Side-chain replacements in a minibinder against a LuxR family regulator

A protein surface that mixes oily and polar side chains poses a double problem: a binder has to cover the nonpolar groups without stranding the polar ones away from water or a hydrogen-bond partner. The site considered here, on a LuxR family transcriptional regulator from Bacilli, was such a surface, with phenylalanine, leucine and valine lying among asparagines and basic residues. All structures and binding outcomes described below were predicted by computation, and none was measured in an experiment.

Target sequence: MKQDRKAIIQAYKVQPTYYGVIQITNTVNHKIYIDAVPNTKNRWVFYKLNLNNHFYGQSALQADWDKYGEAAFEFDVLWQKKTDDVLNMRAELKSLKQKWFAKLQPFGPRGYNTPPKELLNDPEEK

Starting binder sequence: SERALRAYREALVLLGRIVRREVAGEPARPGDKRRFIRALAYLLRNDLPAFVEVSAAKAAAARRYAGNRRLNRVLRRLPQDAGREPQ

Co-folded model of the target and the binder:
């Protein structure tokens, strides 16, 4: 009875969800891929399945995945937080992505991400 | 768990509807795409084997209809949460 009741209580517990920023690293050429995701749990499995099934088409990440193989790549969660207080996850993830892109510059020889279009000359600069 | 089994079944039903409409030349319904993405997100978090199975079914559909470029564009975008495809 007591063990059954404890198991029932644990079954009703809400598991926390974490959102955050992940990094995939090619350990051969040191290029990085950065993304902001609404759920970090099992995210490496998500990326490996998509890359192994060639769902990223003509991307530089897909090309290097096919060339160097899965074992050449590493996955890290750079930052994560519980989702509890987020009012607009899409906006929050966009903001995070912009912040971490600015910090890590995962473009060109450094990485697999496309530079944001805000790099165009803006007459106002402000 | 029973919730994970329901999400798994729902994901497979939704995938089938999306594929049938796109193969028939009709756009997949945005509501079906959103529900499929939600079901996949739930499975990724709560039932990894079921997530792998649904992902394999999606990959099989992409291979079966490899000549249908519109369907394949739809299928590639279904697993995206808030990010974009790698460049």
């Amino acid at each position: 009875m007591k063990q059954d009741r404890k198991a029932i209580i644990q079954a009703y517990k809400v598991q926390p969800t974490y959102y955050g920023v992940i990094q995939i690293t090619n350990t051969v050429n040191h290029k990085i891929y950065i993304d902001a995701v609404p759920n970090t749990k099992n995210r490496w499995v998500f990326y490996k399945l998509n890359l192994n099934n060639h769902f990223y088409g003509q991307s530089a990440l897909q090309a290097d995945w096919d060339k160097y193989g899965e074992a050449a790549f590493e996955f890290d969660v750079l930052w994560q937080k519980k989702t509890d207080d987020v009012l607009n996850m899409r906006a929050e993830l966009k903001s995070l992505k912009q912040k971490w892109f600015a910090k890590l510059q995962p473009f060109g020889p450094r990485g697999y991400n496309t530079p944001p279009k805000e790099l165009l000359n803006d007459p106002e600069e402000k | 768990s029973e919730r994970a089994l329901r999400a798994y079944r729902e994901a497979l039903v939704l995938l089938g509807r999306i594929v049938r409409r796109e193969v028939a030349g009709e756009p997949a319904r945005p509501g079906d795409k959103r529900r499929f993405i939600r079901a996949l997100a739930y499975l990724l978090r709560n039932d990894l084997p079921a997530f792998v199975e649904v992902s394999a079914a999606k990959a099989a559909a992409a291979r079966r209809y490899a000549g249908n470029r519109r369907l394949n564009r739809v299928l590639r975008r279904l697993p995206q949460d808030a990010g974009r495809e790698p460049q």

The 87-residue binder met the target mainly through its second, third and fourth helices. Helix 2 lay against target Lys41 and Asn42, helix 3 ran along target Val45, Phe46 and Leu49 toward Phe55, and helix 4 reached target Pro38, Arg43, Phe46 and Phe55. Each design made one replacement in the working design, meaning the highest-ranked sequence up to that point, and was compared with it.

The first design carried K58M in helix 3, where binder Lys58 rested against target Phe55. The result was a large predicted gain, and this became the working design. Met58 touched the same ring, probably suiting it better because methionine offers a long, flexible chain with no charge to bury. The binder also shifted: its Pro79 reached target Phe55, its Gln80 hydrogen-bonded to that residue's backbone, and its Gly83 backbone bonded to target Arg43. Binder Asp81 lost a salt bridge to target Arg43, while binder Arg84 escaped the like charge of target Lys97, so the benefit may have extended beyond the replaced residue.

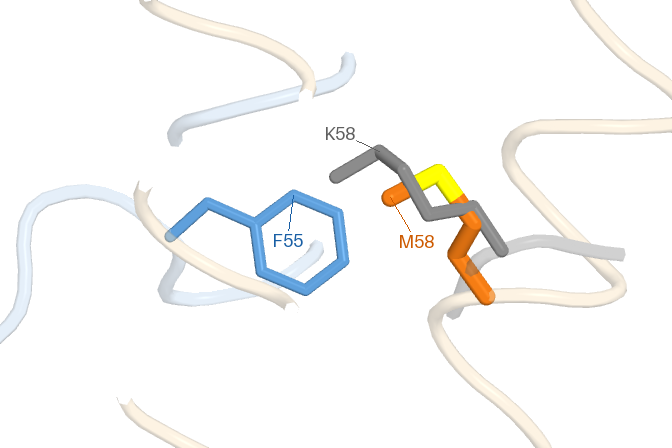
K58M beside target Phe55, with the old side chain in gray, the new one in orange and the target in blue. Only one of the repeated predictions is pictured each time, with dashes for its possible hydrogen bonds; the discussion ignores those that don't recur across predictions.

In helix 4, binder Arg76 also leaned on target Phe55, and R76Y put an aromatic ring in its place. The ranking was essentially unchanged, so arginine stayed. Tyr76 touched target Phe55 and Gly57, but its ring apparently offered little beyond what the arginine's hydrocarbon stem already supplied.

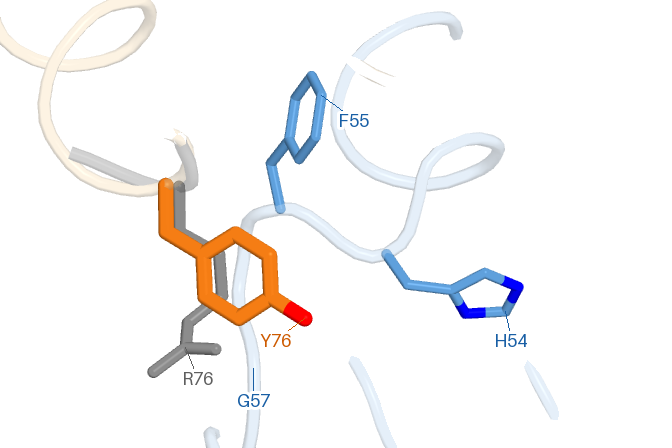
R76Y with target His54, Phe55 and Gly57.

Farther along that helix, R84Y replaced binder Arg84, which only grazed target Pro38. This design came out far behind in the prediction. The binder could no longer be placed reliably on the target, and the arginine's faint contact did not explain so large an effect.

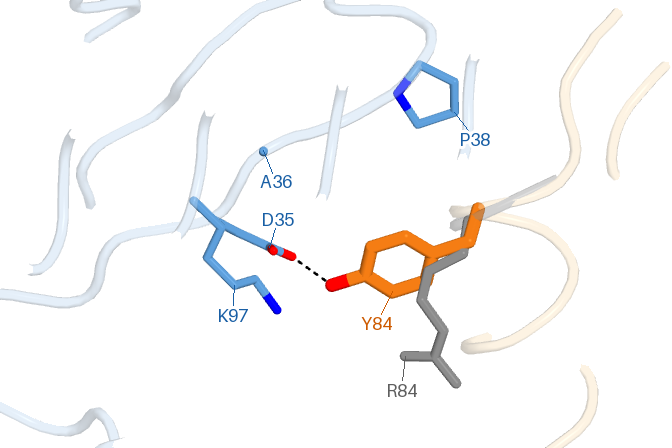
R84Y near target Asp35, Ala36, Pro38 and Lys97.

G83S added a small polar side chain to binder Gly83, the helix 4 residue whose backbone hydrogen-bonded to target Arg43. It ranked far lower than the working design. Ser83 kept the backbone bond, added another hydrogen bond to target Arg43 and touched target Phe46. A likely reading is that the helix approached so closely here that even a small side chain cost more in crowding than its contacts repaid.

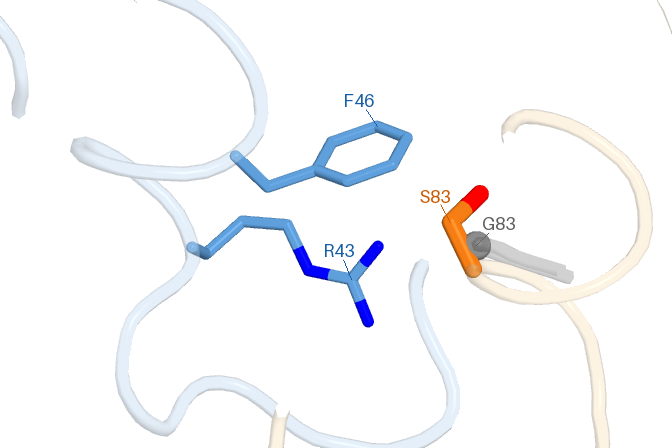
G83S with target Arg43 and Phe46.

On helix 2, binder Leu44 lay against target Phe46 and made a backbone hydrogen bond to target Asn42. Exchanging it for aspartate, L44D, brought a large predicted loss, and the model settled on no dependable arrangement of the complex. Aspartate presumably withdrew nonpolar cover from the ring and put a charge where shedding water would be costly.

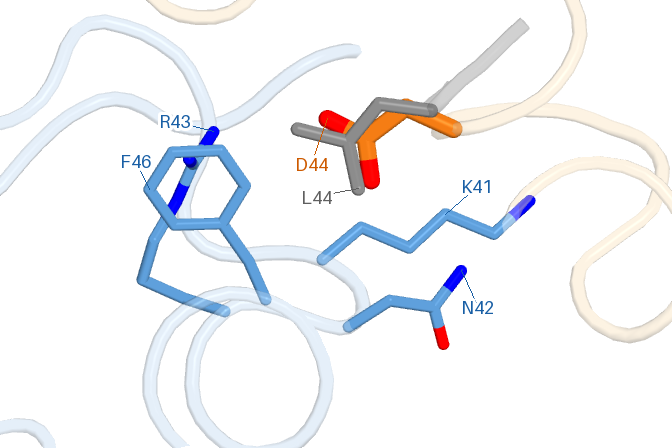
L44D among target Lys41, Asn42, Arg43 and Phe46.

L48W enlarged binder Leu48, a helix 3 residue in contact with target Asn42 and Val45. The design was inferior by the score. Trp48 touched target Val45, Phe46 and Leu49 but no longer Asn42, and binder Arg76 picked up target Gly57. The broad indole may have fitted this spot less comfortably than leucine, despite reaching more of the nonpolar patch.

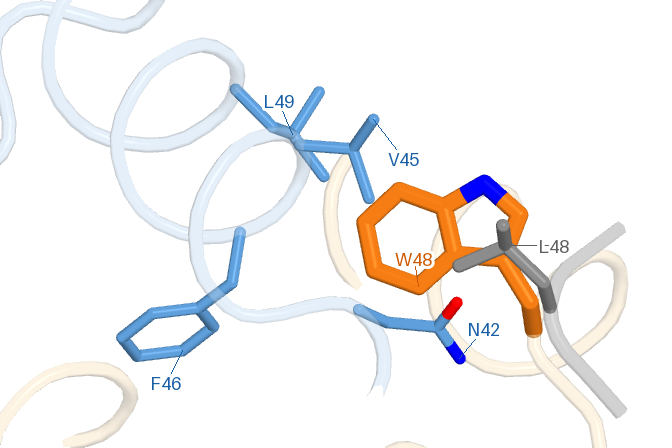
L48W against target Asn42, Val45, Phe46 and Leu49.

With M58G, the side chain of binder Met58 was removed from its place against target Phe55. The design ranked far lower, and methionine was retained. Gly58 made no lasting contact with the target. Together with the lysine comparison, this suggested that the position needed both reach and nonpolar character, although glycine may also have loosened the helix.

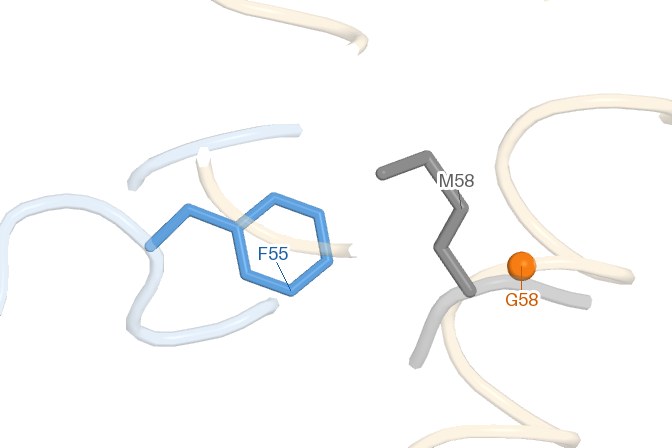
M58G beside target Phe55.

R84D reversed the charge of binder Arg84, at its glancing contact with target Pro38. The prediction showed neither a clear gain nor a clear loss, and the replacement was not kept. Asp84 sat near the like charge of target Asp35, and binder Arg45 lost its hydrogen bond to target Thr17. Since aspartate was tolerated, the earlier tyrosine result was unlikely to reflect a need for positive charge.

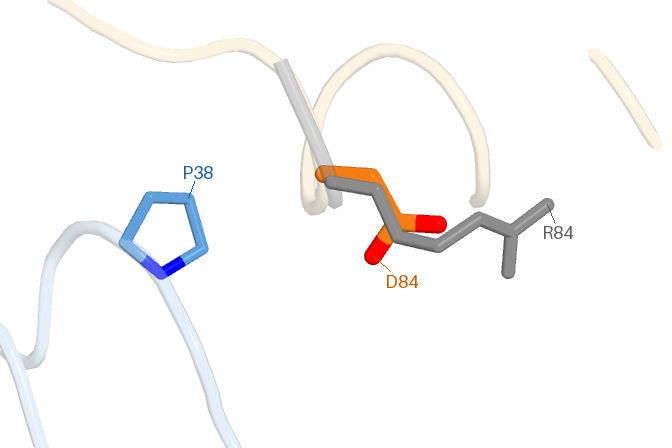
R84D near target Pro38.

G83V placed a branched, nonpolar side chain at binder Gly83, beside the backbone hydrogen bond to target Arg43. A large predicted loss followed, with no trustworthy placement of the binder. As polar serine and nonpolar valine had both fared badly, lack of room seemed a better explanation than polarity.

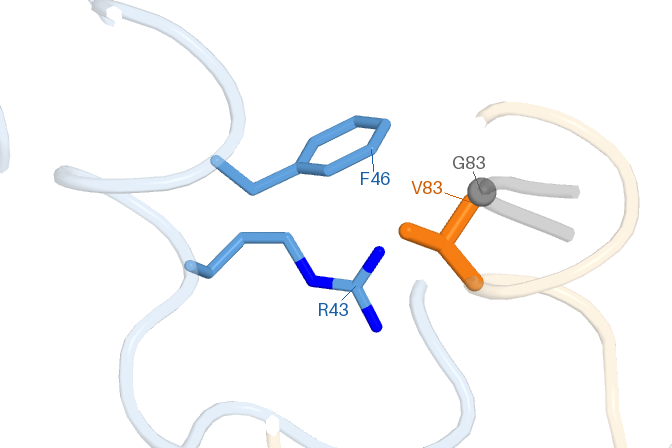
G83V with target Arg43 and Phe46.

Binder Gln80, in helix 4, hydrogen-bonded to the backbone of target Phe55 and touched target Tyr56. Q80F changed it to phenylalanine and came out about level with the working design, which stayed as it was. Phe80 found no stable contact, and binder Arg84 again lay near the like charge of target Lys97. The glutamine's bond was probably worth little, as is common where water can serve as an alternative partner.

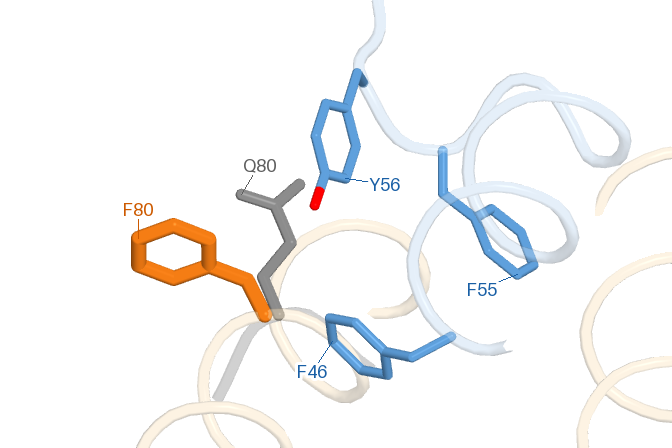
Q80F with target Phe46, Phe55 and Tyr56.

A24R introduced a positive charge in helix 1, where binder Ala24 had no consistent contact with the target. The two designs were roughly equal by the score, and alanine remained. Arg24 did not engage the target either, which likely accounted for the indifference.

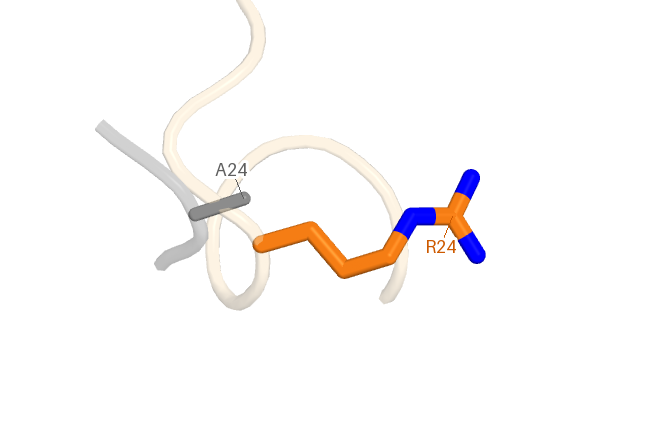
A24R on the binder, with no target residue near enough to be drawn.

Back in helix 3, binder Ala59 sat against target Asn53, and A59W exchanged its methyl group for an indole. This design was far inferior by the score. No reliable binding geometry emerged, plausibly because the helix passed too close to the target to accommodate tryptophan.

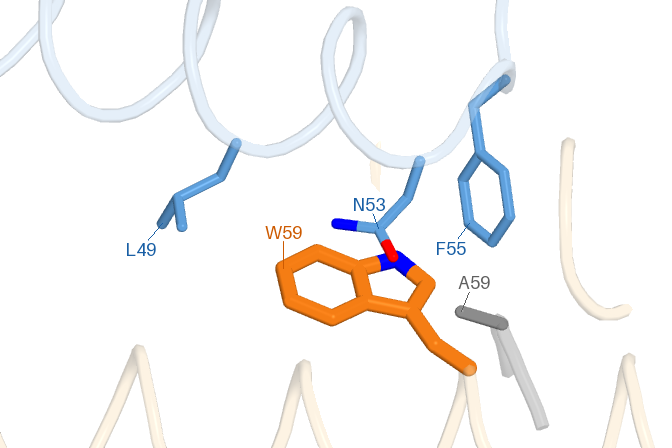
A59W with target Leu49, Asn53 and Phe55.

A59G removed the same methyl group of binder Ala59 from its contact with target Asn53. It came out ahead in the prediction, and Gly59 joined Met58 in the working design. The glycine only brushed target Asn53 and Phe55, but one turn away, binder Ser55 now touched target Leu49 and hydrogen-bonded to target Asn53 through both backbone and side chain. Losing the methyl group seems to have let the helix settle closer, outweighing glycine's usual cost to helix stability.

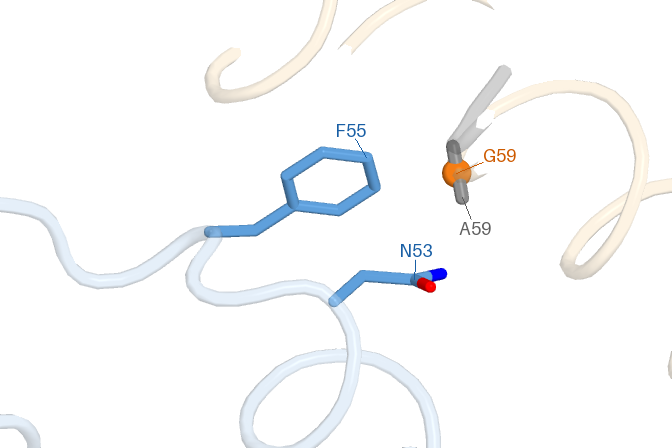
A59G with target Asn53 and Phe55.

R76L offered target Phe55 a leucine in place of binder Arg76, which lay against its ring. The ranking hardly moved, and the replacement was not carried forward. Leu76 preserved the contact. Arginine, tyrosine and leucine had all served about equally, suggesting that some hydrocarbon surface was enough here.

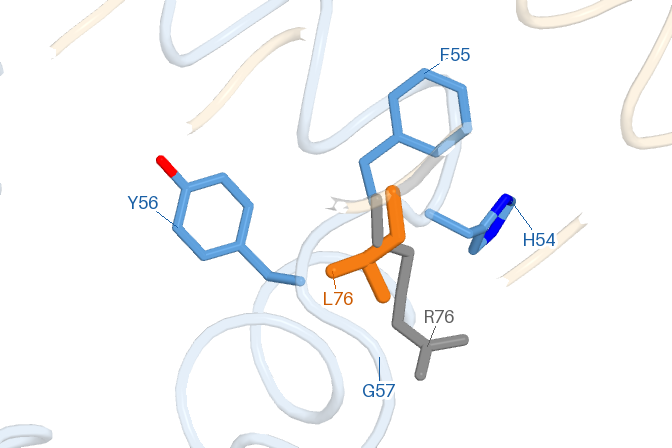
R76L alongside target His54, Phe55, Tyr56 and Gly57.

From helix 3, binder Phe51 pressed against target Phe46 and Leu49. The design with arginine there, F51R, ranked far lower and yielded no well-defined complex. The likely cause was the exchange of a nonpolar ring for a charged group facing hydrophobic residues that could not compensate for its lost hydration.

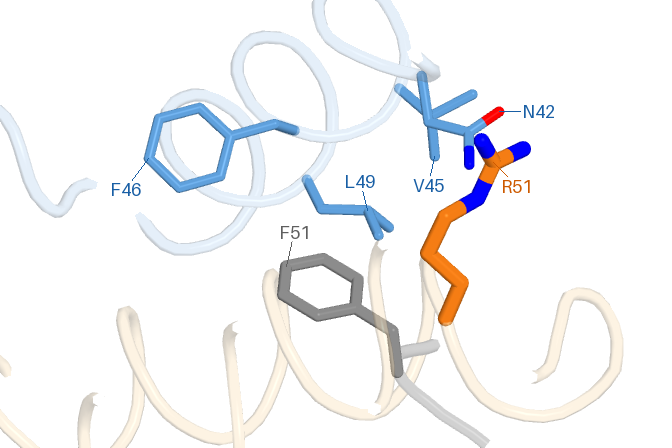
F51R laid onto the working design's pose, with target Asn42, Val45, Phe46 and Leu49.

G83Q gave a longer, flexible side chain to binder Gly83, whose link to target Arg43 ran through the backbone. The design fell far behind in the prediction. Gln83 hydrogen-bonded to target Arg43 and touched both it and Phe46, and binder Pro79 also reached target Phe46, but the backbone bond was gone. As with serine and valine, the simplest inference was that a side chain interfered with close approach.

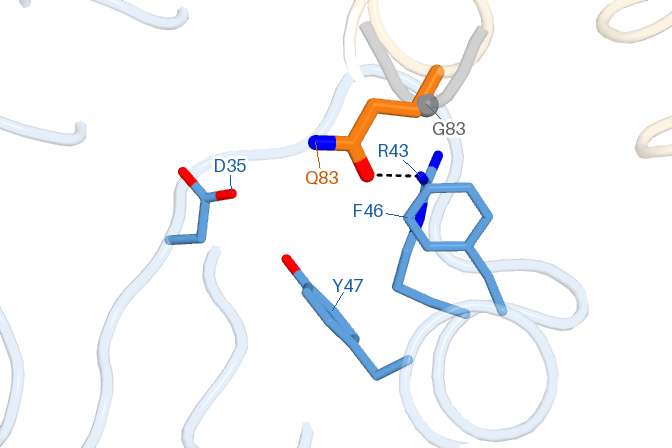
G83Q among target Asp35, Arg43, Phe46 and Tyr47.

F51K substituted lysine for binder Phe51 at its contact with target Phe46 and Leu49. The predicted loss was large, and the binder's position on the target became uncertain. Lysine's hydrocarbon stem apparently could not stand in for the ring any more than arginine's could. These two charged replacements left open whether another nonpolar residue would do.

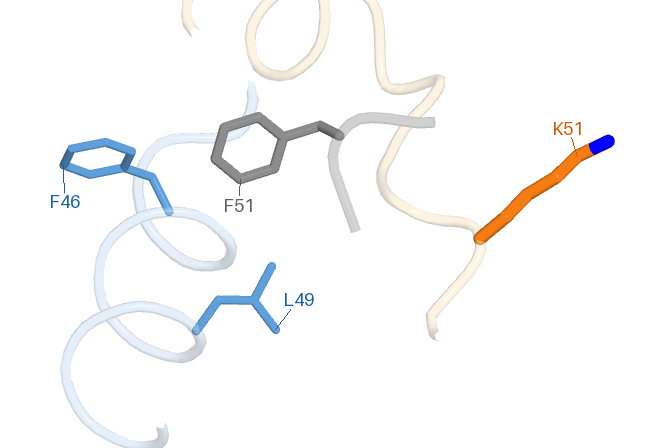
F51K superimposed on the working design's pose, with target Phe46 and Leu49.

In helix 4, P79F replaced binder Pro79, which nestled against target Asn50 and Phe55. It ranked lower than the working design. Phe79 kept those contacts and added target Phe46 and Leu49, while binder Ala62 gained target Phe55 and binder Val52 lost target Leu49. The larger ring may have disturbed the existing fit of helix 3 as it claimed new surface.

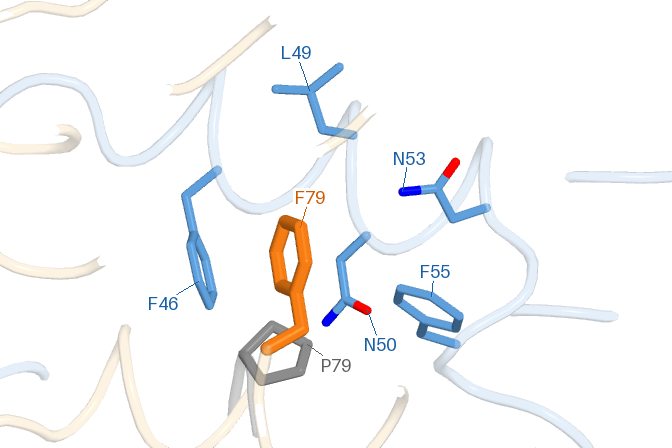
P79F with target Phe46, Leu49, Asn50, Asn53 and Phe55.

Binder Arg45, in helix 2, hydrogen-bonded to target Thr17 and the backbone of target Gln15, while its own backbone bonded to target Lys41. R45V shortened it to valine. The design was superior by the score and became the working design. Binder Val45 gave up the side-chain bonds, kept the backbone bond and rested against target Asn39. Perhaps the arginine's bonds had barely repaid the cost of immobilizing a long, well-hydrated side chain, whereas compact valine made its contact more cheaply.

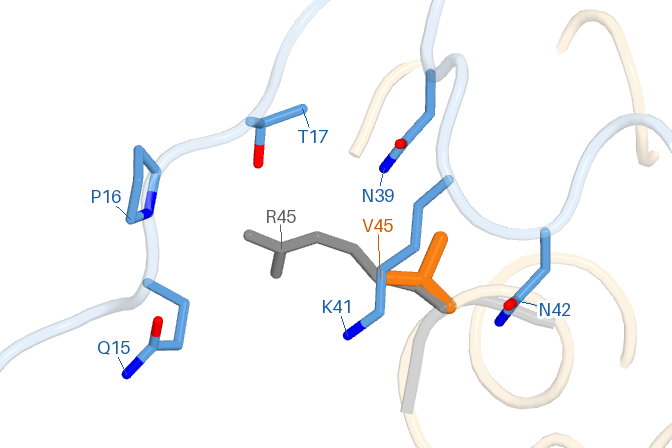
R45V near target Gln15, Pro16, Thr17, Asn39, Lys41 and Asn42.

The best design overall combined K58M, A59G and R45V. It ranked far higher than the start, and its interface was predicted with confidence.

Final binder sequence: SERALRAYREALVLLGRIVRREVAGEPARPGDKRRFIRALAYLLVNDLPAFVEVSAAMGAAARRYAGNRRLNRVLRRLPQDAGREPQ

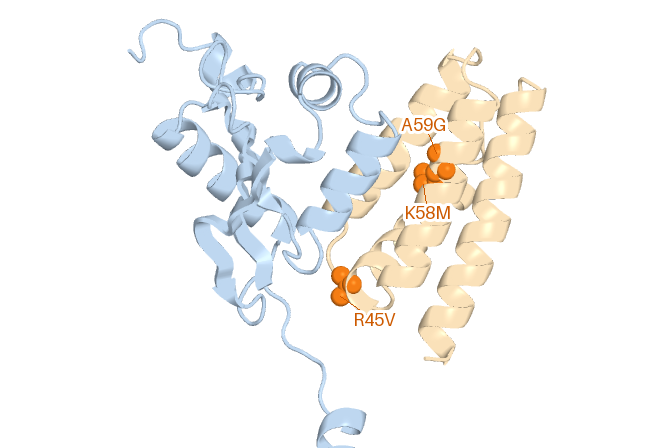
The whole final complex, with the target in pale blue, the binder in pale orange and the side chains that differ from the start as orange spheres.

The predictions favored a binder that covered the target's exposed hydrophobic residues with well-fitted nonpolar side chains. Binder Leu44, Leu48, Phe51 and Val52 lay over the patch formed by target Val45, Phe46 and Leu49, while binder Met58 and Pro79 met target Phe55. Among the residues tried, methionine was clearly preferred at binder position 58, and compact valine was preferred to arginine at 45. Binder positions 76 and 80 were more forgiving.

The predictions also favored glycine at binder positions 59 and 83, apparently to allow close approach. In the best design, the backbones of binder Leu44, Val45 and Gly83 bonded to target Asn42, Lys41 and Arg43 respectively, and binder Ser55 bonded to target Asn53. The binder changes to avoid, by these computations, were charged residues at 44 or 51, loss of the side chain at 58, a side chain at 83, and bulky aromatic rings at 48, 59, 79 or 84. Added contacts often accompanied a lower rank, so a side chain's fit appeared to matter more than how much of the target it touched.